# Mutating a minibinder against flagellar FliJ

The target is flagellar FliJ from unclassified Gammaproteobacteria, possibly just one domain of it: MKVKDKTVLWDFLRNKAREKLQKEQSFLAQLDAEINSIEINLKKMSDMKTTYKDQLNSGSQTMLPANRIRLVQNFIARLDETAQMAKEQKERLKGERDAIKSRITENRIEEQKYLSLFERNKAAIQKKESVLEQKLSDQLTQFRWFRAKEKSFQG

The starting binder is a 91-residue miniprotein: DDDEDFDIDDLEEAKKFLKKILKKVEDDDDDDDDKDKKKEKKKMLKKLIDLVDAYLKLLKKKKKDGDADEERSSKFIKAVVDLIKELMKIL

Here is the predicted structure of the unmutated complex.
């Protein structure tokens, strides 16, 4: 495969790696936002739980009917159940986030590899062109010397 | 057909119900010796509405993107509906 054909190949592969990287970065941003939303929801549930636990533990507890105490305890139990489900989902999403971060690292390495190959081949092409330009300039200088000689004979 | 048939529409209706209850609490001006109790009810209702709204946005995004896990979504919706039921018992 010619050096010029390889340069086109490396640029194509670099662009494909870049597109893949951009998609993975978009997925990562979406996933981070989802994890943050769950953390906010967990905080809200924790605050609700604290409010009602304080109600049970304060002096109000000694004056509450037994059925009200049971109802508040049931609500706290449902809060714990919902919070546990949210925690489990957060941990699953963190696992997905780790996988995406790993793919992003791989795609960055791949992009850099193809960029390096592209730049190397591009430099080789430019060097060949520079050598050719120097050869043509040298030939033109010889031609001008020859023409100057011809004009002195004619004239 | 039991607890596993909850969907996004059920959570939307639960949100509307919570908003109606909050407006009812806000419009109640004859509870003059329980300002702290009224404030606590409003605070809890607002937190629950915000929680429900946050989950609705998450579930709608997942459904639109085709990433929905229907079983896990139904379990979350059921848990939130159960929270609402328990809160209404103590309000």
């Amino acid at each position: 495969m010619k050096v010029k054909d390889k340069t086109v190949l490396w640029d194509f592969l670099r662009n494909k790696a870049r597109e893949k990287l951009q998609k993975e970065q978009s997925f990562l941003a979406q996933l981070d936002a989802e994890i943050n939303s769950i953390e906010i929801n967990l905080k809200k549930m924790s605050d609700m739980k604290t409010t009602y636990k304080d109600q049970l533990n304060s002096g109000s507890q000694t004056m509450l009917p037994a059925n009200r105490i049971r109802l508040v305890q049931n609500f706290i139990a449902r809060l714990d159940e919902t919070a546990q489900m949210a925690k489990e989902q957060k941990e699953r999403l963190k696992g997905e986030r780790d996988a995406i971060k790993s793919r992003i690292t791989e795609n960055r390495i791949e992009e850099q590899k193809y960029l390096s190959l592209f730049e190397r081949n591009k430099a080789a092409i430019q060097k060949k062109e520079s050598v050719l330009e120097q050869k043509l300039s040298d030939q033109l200088t010889q031609f001008r010397w020859f023409r100057a000689k011809e004009k002195s004979f004619q004239g | 057909d039991d607890d596993e048939d909850f969907d996004i529409d059920d959570l939307e209706e639960a949100k509307k119900f919570l908003k109606k209850i909050l407006k009812k609490v806000e419009d109640d001006d004859d509870d003059d010796d329980d300002k702290d109790k009224k404030k606590e009810k409003k605070k809890m209702l607002k937190k629950l509405i915000d929680l429900v709204d946050a989950y609705l946005k998450l579930l709608k995004k997942k459904k639109k993107d085709g990433d929905a896990d229907e079983e896990r979504s139904s379990k979350f919706i059921k848990a939130v509906v159960d929270l609402i039921k328990e809160l209404m018992k103590i309000l």

The site is a helical surface spanning target residues Gln30 to Tyr52 and Arg68 to Glu96, with a mix of charged, polar and hydrophobic side chains. All structures and outcomes here are computed, and none has been checked by experiment.

Each trial is compared with the parent sequence, meaning the best design so far. The first parent is the starting binder, which cannot be placed reliably on the target.

## The binder's second and third helices

Trial 1. Under p.Leu51Met/p.Ile90Asp, predicted affinity goes down. Helix 2 gains a more flexible side chain and helix 3 trades a hydrophobic one for an acid. Neither parent nor variant docks convincingly, so contacts offer no explanation.

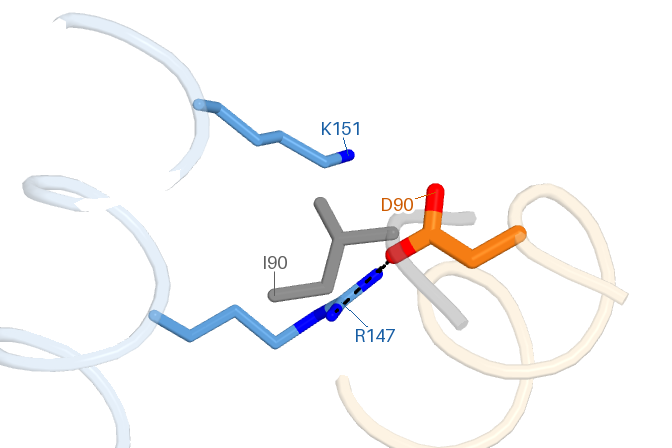
p.Ile90Asp near target Arg147 and Lys151, with the old binder laid onto the new pose (old side chain gray, new orange, target residues blue). Each close-up shows one of several predicted models, with close polar atoms joined by dashes; the text goes by what most predictions agree on, which may be fewer bonds.

Trial 2. Swap in p.Leu58Arg/p.Phe76Leu and the binder ends up weaker in the prediction. This adds a charge to helix 2 and removes a ring from helix 3, and the placement stays uncertain.

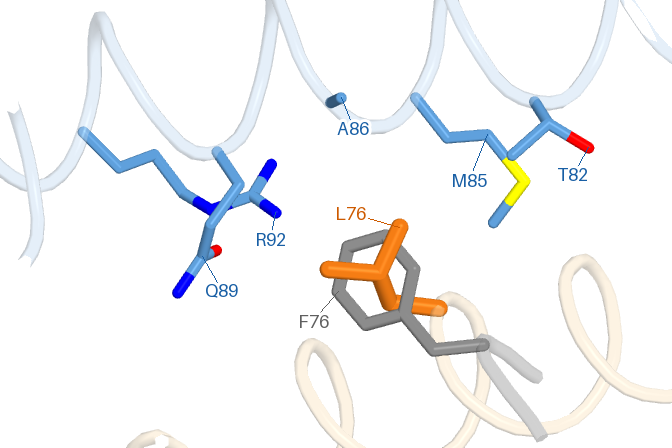
p.Phe76Leu with target Thr82, Met85, Ala86, Gln89 and Arg92.

Trial 3. I expect p.Leu58Trp/p.Arg72Lys/p.Lys75Glu/p.Leu83Lys to weaken binding. Helix 2 gains a bulky ring and helix 3 has its charges rearranged, again without a dependable complex to interpret.

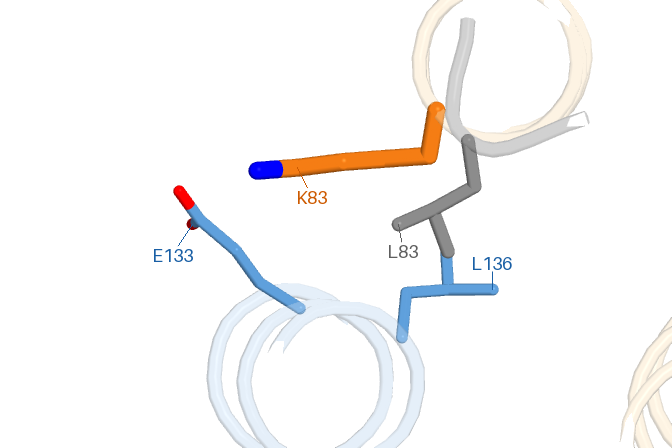
p.Leu83Lys near target Glu133 and Leu136, old binder laid onto the new pose.

Trial 4. The p.Leu58Met/p.Lys62Met/p.Arg72Met/p.Ala79Ser variant's modelled interaction loses strength against the parent. Two positive charges give way to methionine, but there are no trustworthy contacts to compare.

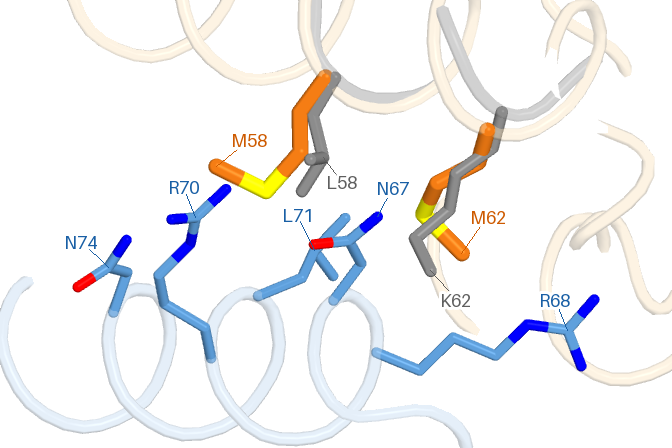
p.Leu58Met/p.Lys62Met near target Asn67, Arg68, Arg70, Leu71 and Asn74, old binder laid onto the new pose.

Trial 5. Under p.Met44Phe/p.Arg72Trp/p.Lys89Gln/p.Ile90Phe, computed affinity drops. Aromatic rings can bury a lot of surface, yet adding three leaves the binder without a settled position.

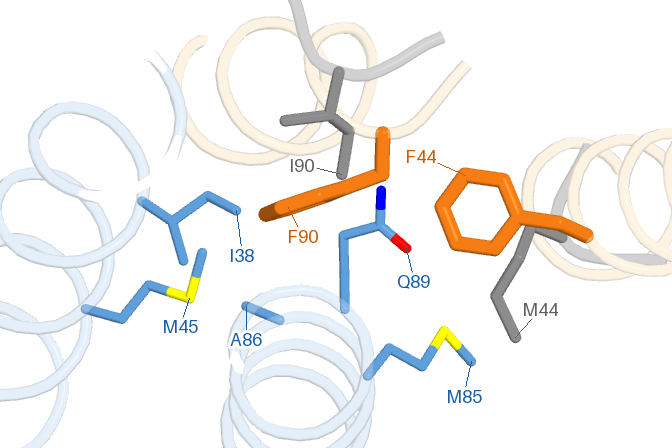
p.Met44Phe/p.Ile90Phe near target Ile38, Met45, Met85, Ala86 and Gln89, old binder laid onto the new pose.

Trial 6. Swap in p.Glu40Gln/p.Leu91Gln and the predicted result is a weaker binder. Neutral amides replace a helix 2 acid and the terminal leucine. Docking remains unresolved, and the starting sequence is still the parent.

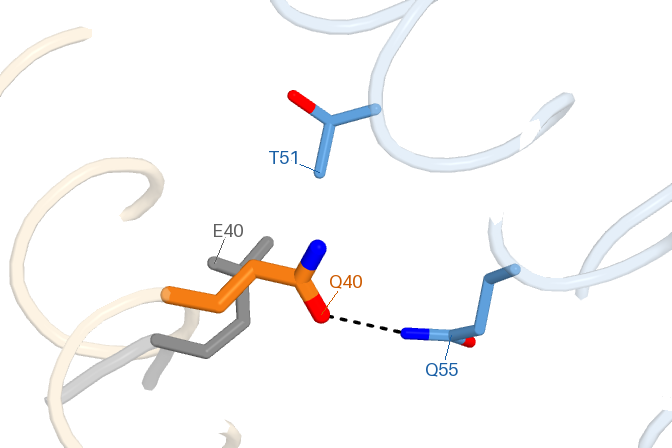
p.Glu40Gln with target Thr51 and Gln55.

## From helix 2 to the end of helix 3

Trial 7. I expect p.Leu48Met/p.Lys62Arg to strengthen binding greatly. Where the parent had no reliable arrangement, the variant has a defined one. Binder Met48 rests against target Met48 and Phe75, while binder Arg62 forms salt bridges to target Glu34 and Glu96.

Arginine's broad guanidinium group may span two acids better than lysine does, and flexible methionine may mould to the hydrophobic surface. The mutations arrive together, so neither earns the credit alone. Both carry forward into the new parent.

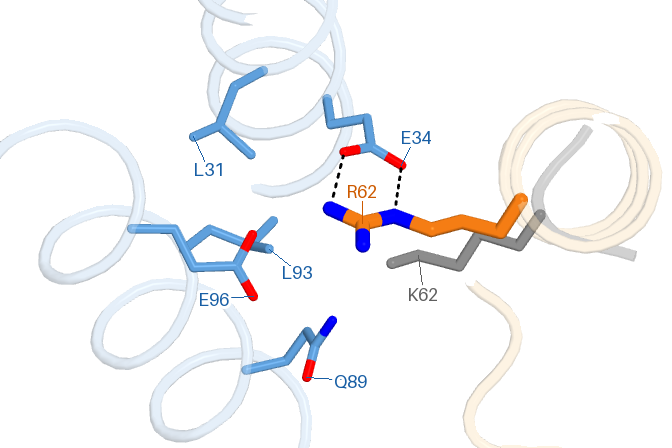
p.Lys62Arg with target Leu31, Glu34, Gln89, Leu93 and Glu96.

Trial 8. The p.Met44Ala/p.Leu58Ile/p.Glu86Ala/p.Ile90Val variant's modelled interaction gains strength over the parent. Binder Met44 lay against target Met48, Thr51 and Tyr52, whereas alanine only grazes Met48 and Tyr52. Binder Ile58 keeps leucine's contact with target Glu34 and adds Ile38.

On helix 3, Ala86 meets target Phe75 and Arg78, as glutamate did. Binder Val90 retains isoleucine's contacts with target Tyr52, Leu71, Val72 and Phe75, and its backbone hydrogen bond to Arg68. The added hydrophobic contact at 58 may help, as may losing a charge beside a ring, but no mutation is isolated. All four join the parent sequence.

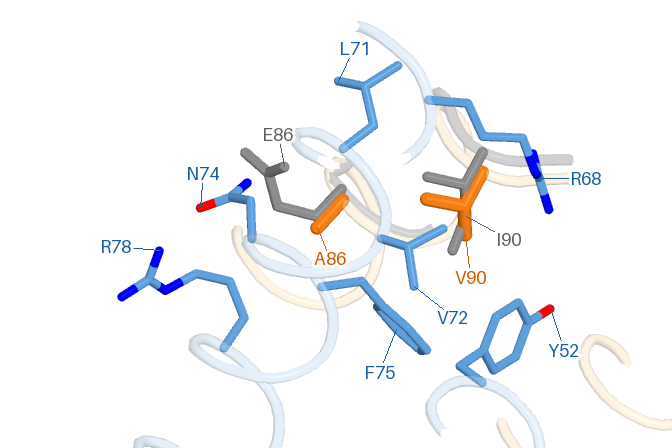
p.Glu86Ala/p.Ile90Val with target Tyr52, Arg68, Leu71, Val72, Asn74, Phe75 and Arg78.

## The faces opposite target Asn41 and Phe75

Trial 9. Under p.Leu51Val/p.Ala79Ser, predicted affinity falls sharply. In the parent, Leu51 on helix 2 touches target Asn41 and Met45, with a backbone hydrogen bond to Asn41, and Ala79 on helix 3 touches target Met85. Shortening one and making the other polar may loosen both helices, since the variant no longer docks reliably.

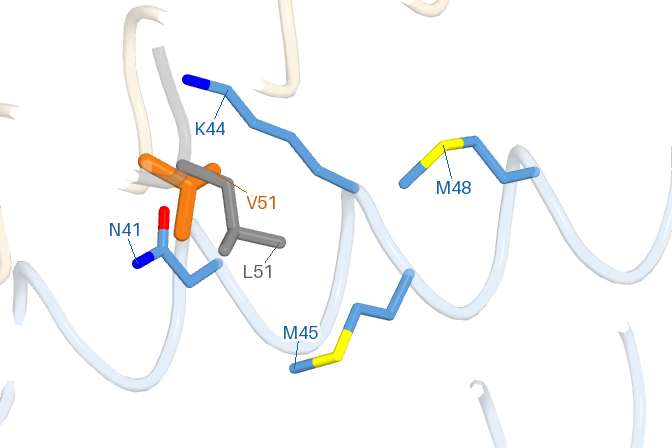
p.Leu51Val laid onto the earlier pose, with target Asn41, Lys44, Met45 and Met48.

Trial 10. Swap in p.Tyr55His/p.Lys61Ile/p.Arg72Phe/p.Leu87Glu and the binder ends up far weaker in the model, with no clear placement. Binder Tyr55 had leaned on target Asn41, Lys61 had hydrogen-bonded to target Gln30, and Leu87 had covered target Phe75. Isoleucine cannot make that side-chain bond, and glutamate suits a hydrophobic ring poorly. These costs may outweigh any relief from removing binder Arg72, which sits close to the like-charged target Arg92.

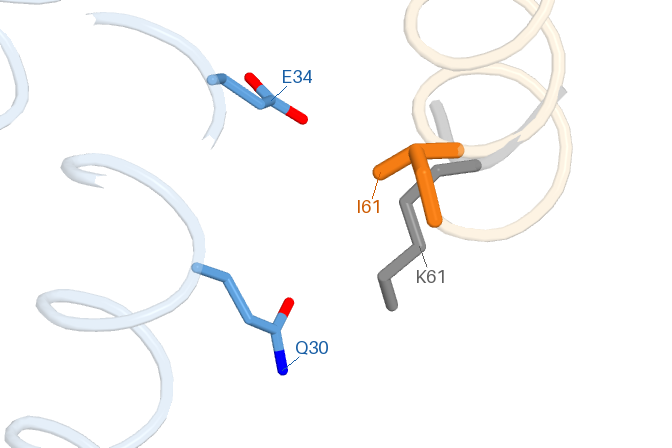
p.Lys61Ile laid onto the earlier pose, with target Gln30 and Glu34.

Trial 11. I expect p.Asp65Gln/p.Leu83Val to weaken binding greatly. Binder Asp65 only brushed target Gln30, but Leu83 nestled among target Phe75, Arg78, Leu79 and Thr82. The variant docks differently: its Gln65 hydrogen-bonds to target Asp5 and touches Val8, and its Val83 meets target Leu140 and Phe143. Valine may be too short for the original pocket.

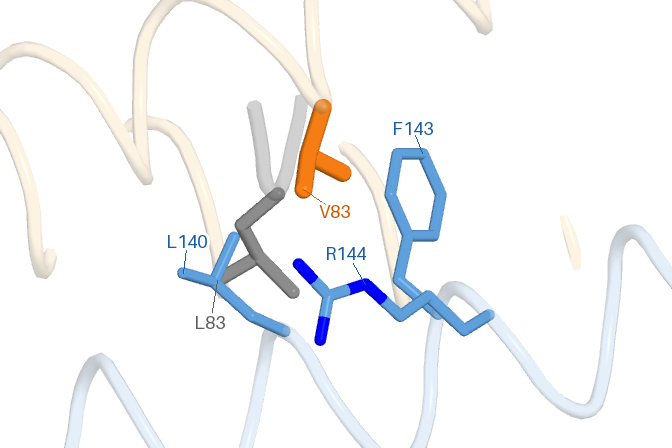
p.Leu83Val near target Leu140, Phe143 and Arg144, old binder laid onto the new pose.

Trial 12. The p.Lys24Asn/p.Ala79Ser variant's predicted interaction loses much of the parent's strength, and its placement becomes uncertain. Binder Lys24, on helix 1, has no steady target contact, so suspicion falls on a serine hydroxyl beside the hydrophobic target Met85. That fits trial 9, although an indirect effect of Asn24 remains possible.

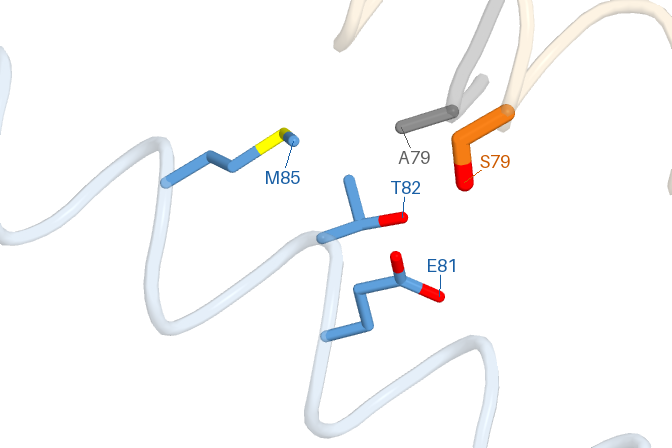
p.Ala79Ser laid onto the earlier pose, with target Glu81, Thr82 and Met85.

Trial 13. Under p.Glu40Asp/p.Leu83Val, computed affinity drops steeply and no dependable complex forms. Binder Glu40 only skims target Thr51, which makes the shortened side chain at 83 the more obvious suspect, as in trial 11. Aspartate is a poorer helix former than glutamate, however, and could contribute.

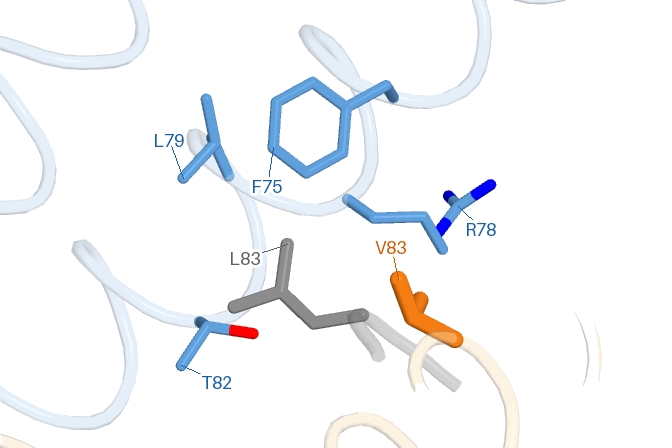
p.Leu83Val laid onto the earlier pose, with target Phe75, Arg78, Leu79 and Thr82.

Trial 14. Swap in p.Glu40Asp/p.Leu51Val and the prediction is a much weaker binder with no settled position. The parent's contacts with target Thr51, Asn41 and Met45 cannot be confirmed in the variant. Both replacements are shorter and less comfortable in a helix, so the cause could be fit or the stability of helix 2.

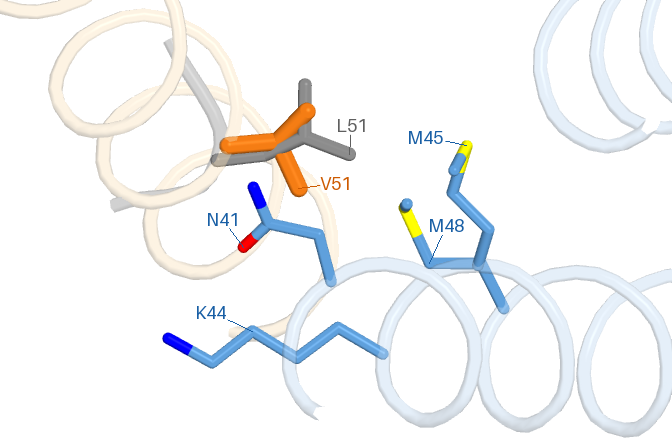
p.Leu51Val with target Asn41, Lys44, Met45 and Met48.

Trial 15. I expect p.Leu51Val/p.Ala54Ser to leave binding about unchanged. Binder Val51 touches target Asn41 and Lys44, giving up Met45 and the backbone hydrogen bond. Binder Ser54 hydrogen-bonds to target Ser37 and Asn41, which alanine hardly reached, and binder Met48 picks up target Phe75.

Valine at 51 can therefore be tolerated. The new bonds may compensate for it, or its partner mutations may have caused the losses in trials 9 and 14. The parent stays as it is.

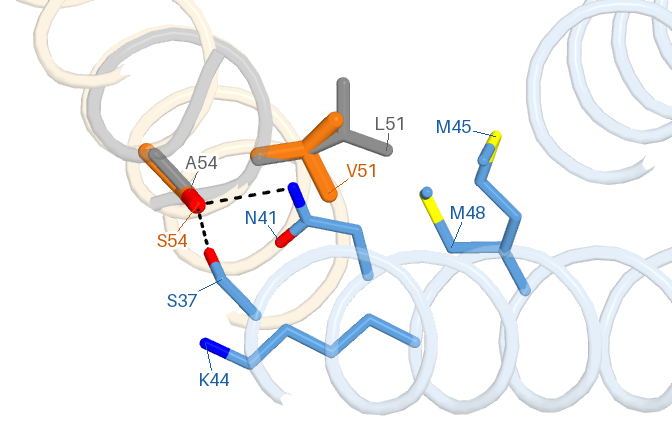
p.Leu51Val/p.Ala54Ser with target Ser37, Asn41, Lys44, Met45 and Met48.

Trial 16. The p.Glu40Asp/p.Phe76Val variant's modelled interaction is far weaker than the parent's, and its docking is unreliable. Binder Phe76 on helix 3 lay across target Thr82 and Met85, a surface valine probably cannot cover. Asp40 has featured in two other large losses, though, so the blame is unclear.

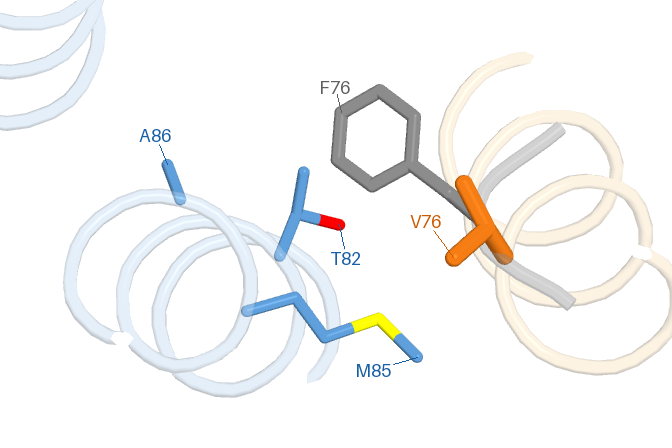
p.Phe76Val with target Thr82, Met85 and Ala86.

Trial 17. Under p.Arg62Trp/p.Leu83Ile, predicted affinity plunges and the placement becomes doubtful. Tryptophan cannot replace arginine's salt bridges to target Glu34 and Glu96. Isoleucine matches leucine in size but branches near the backbone, like valine, and may fit the pocket at target Phe75 and Leu79 poorly. Either change could be responsible.

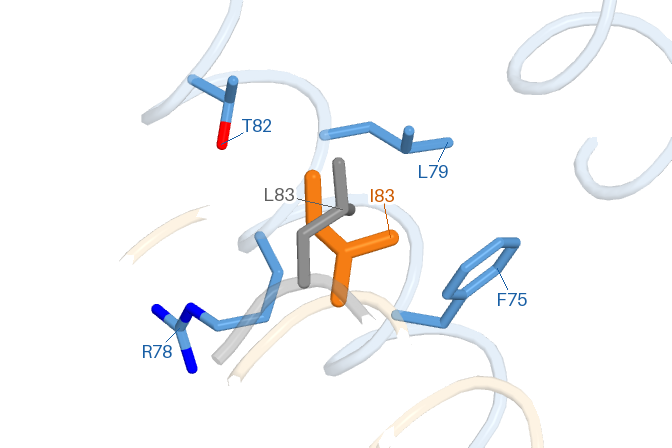
p.Leu83Ile with target Phe75, Arg78, Leu79 and Thr82.

Trial 18. Swap in p.Asp65Thr/p.Ala79Gly/p.Leu87Lys/p.Leu91Ile and the binder ends up far weaker in the prediction, without a reliable position. Binder Asp65 had only glancing contact with target Gln30, as did the terminal Leu91 with target Tyr52 and Arg68. The likelier causes are glycine, which removes the methyl group facing target Met85 and loosens helices, and lysine, which brings a charge to target Phe75.

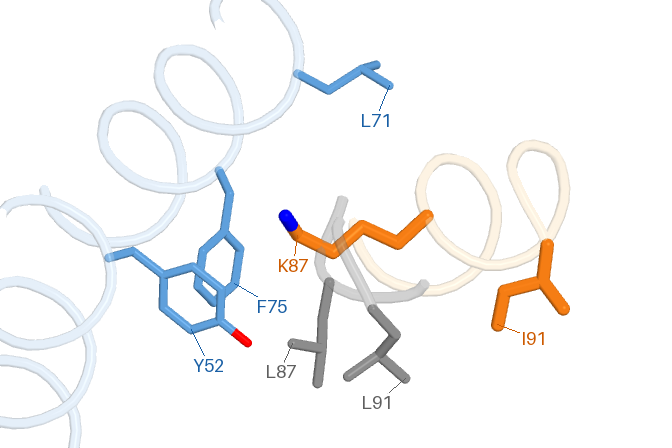
p.Leu87Lys/p.Leu91Ile laid onto the earlier pose, with target Tyr52, Leu71 and Phe75.

## The whole interface

The best design comes from trial 8 and carries p.Met44Ala/p.Leu48Met/p.Leu58Ile/p.Lys62Arg/p.Glu86Ala/p.Ile90Val. It is predicted to bind far better than the starting binder, through a confidently modelled interface.

Its sequence is: DDDEDFDIDDLEEAKKFLKKILKKVEDDDDDDDDKDKKKEKKKALKKMIDLVDAYLKILKKRKKDGDADEERSSKFIKAVVDLIKALMKVL

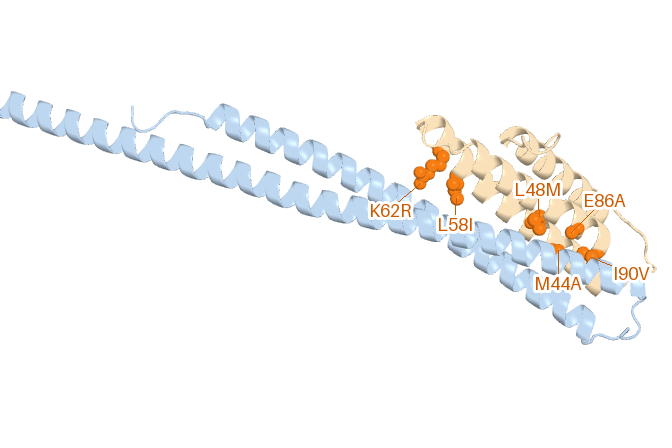
The final complex, with the target pale blue, the binder pale orange and side chains that differ from the start as orange spheres.

On binder helix 2, the predictions favor a mix of charge pairing and hydrophobic contact. Arg62 bridges target Glu34 and Glu96, Asp50 pairs with target Lys44, and Lys61 hydrogen-bonds to target Gln30. Binder Met48, Leu51, Tyr55 and Ile58 cover the stretch from target Glu34 to Met48, while alanine suffices at 44.

On helix 3, they favor a largely nonpolar face. Binder Leu83, Ala86, Leu87 and Val90 surround target Phe75, and binder Phe76 and Ala79 meet target Met85.

Since every mutation was tested with others, the cautions are inferences. The predictions favor keeping arginine at binder position 62, leucine at 83 and a large hydrophobic residue at 76. They argue against a charge at 87, serine or glycine at 79 and aspartate at 40, and valine at 51 holds up only alongside Ser54.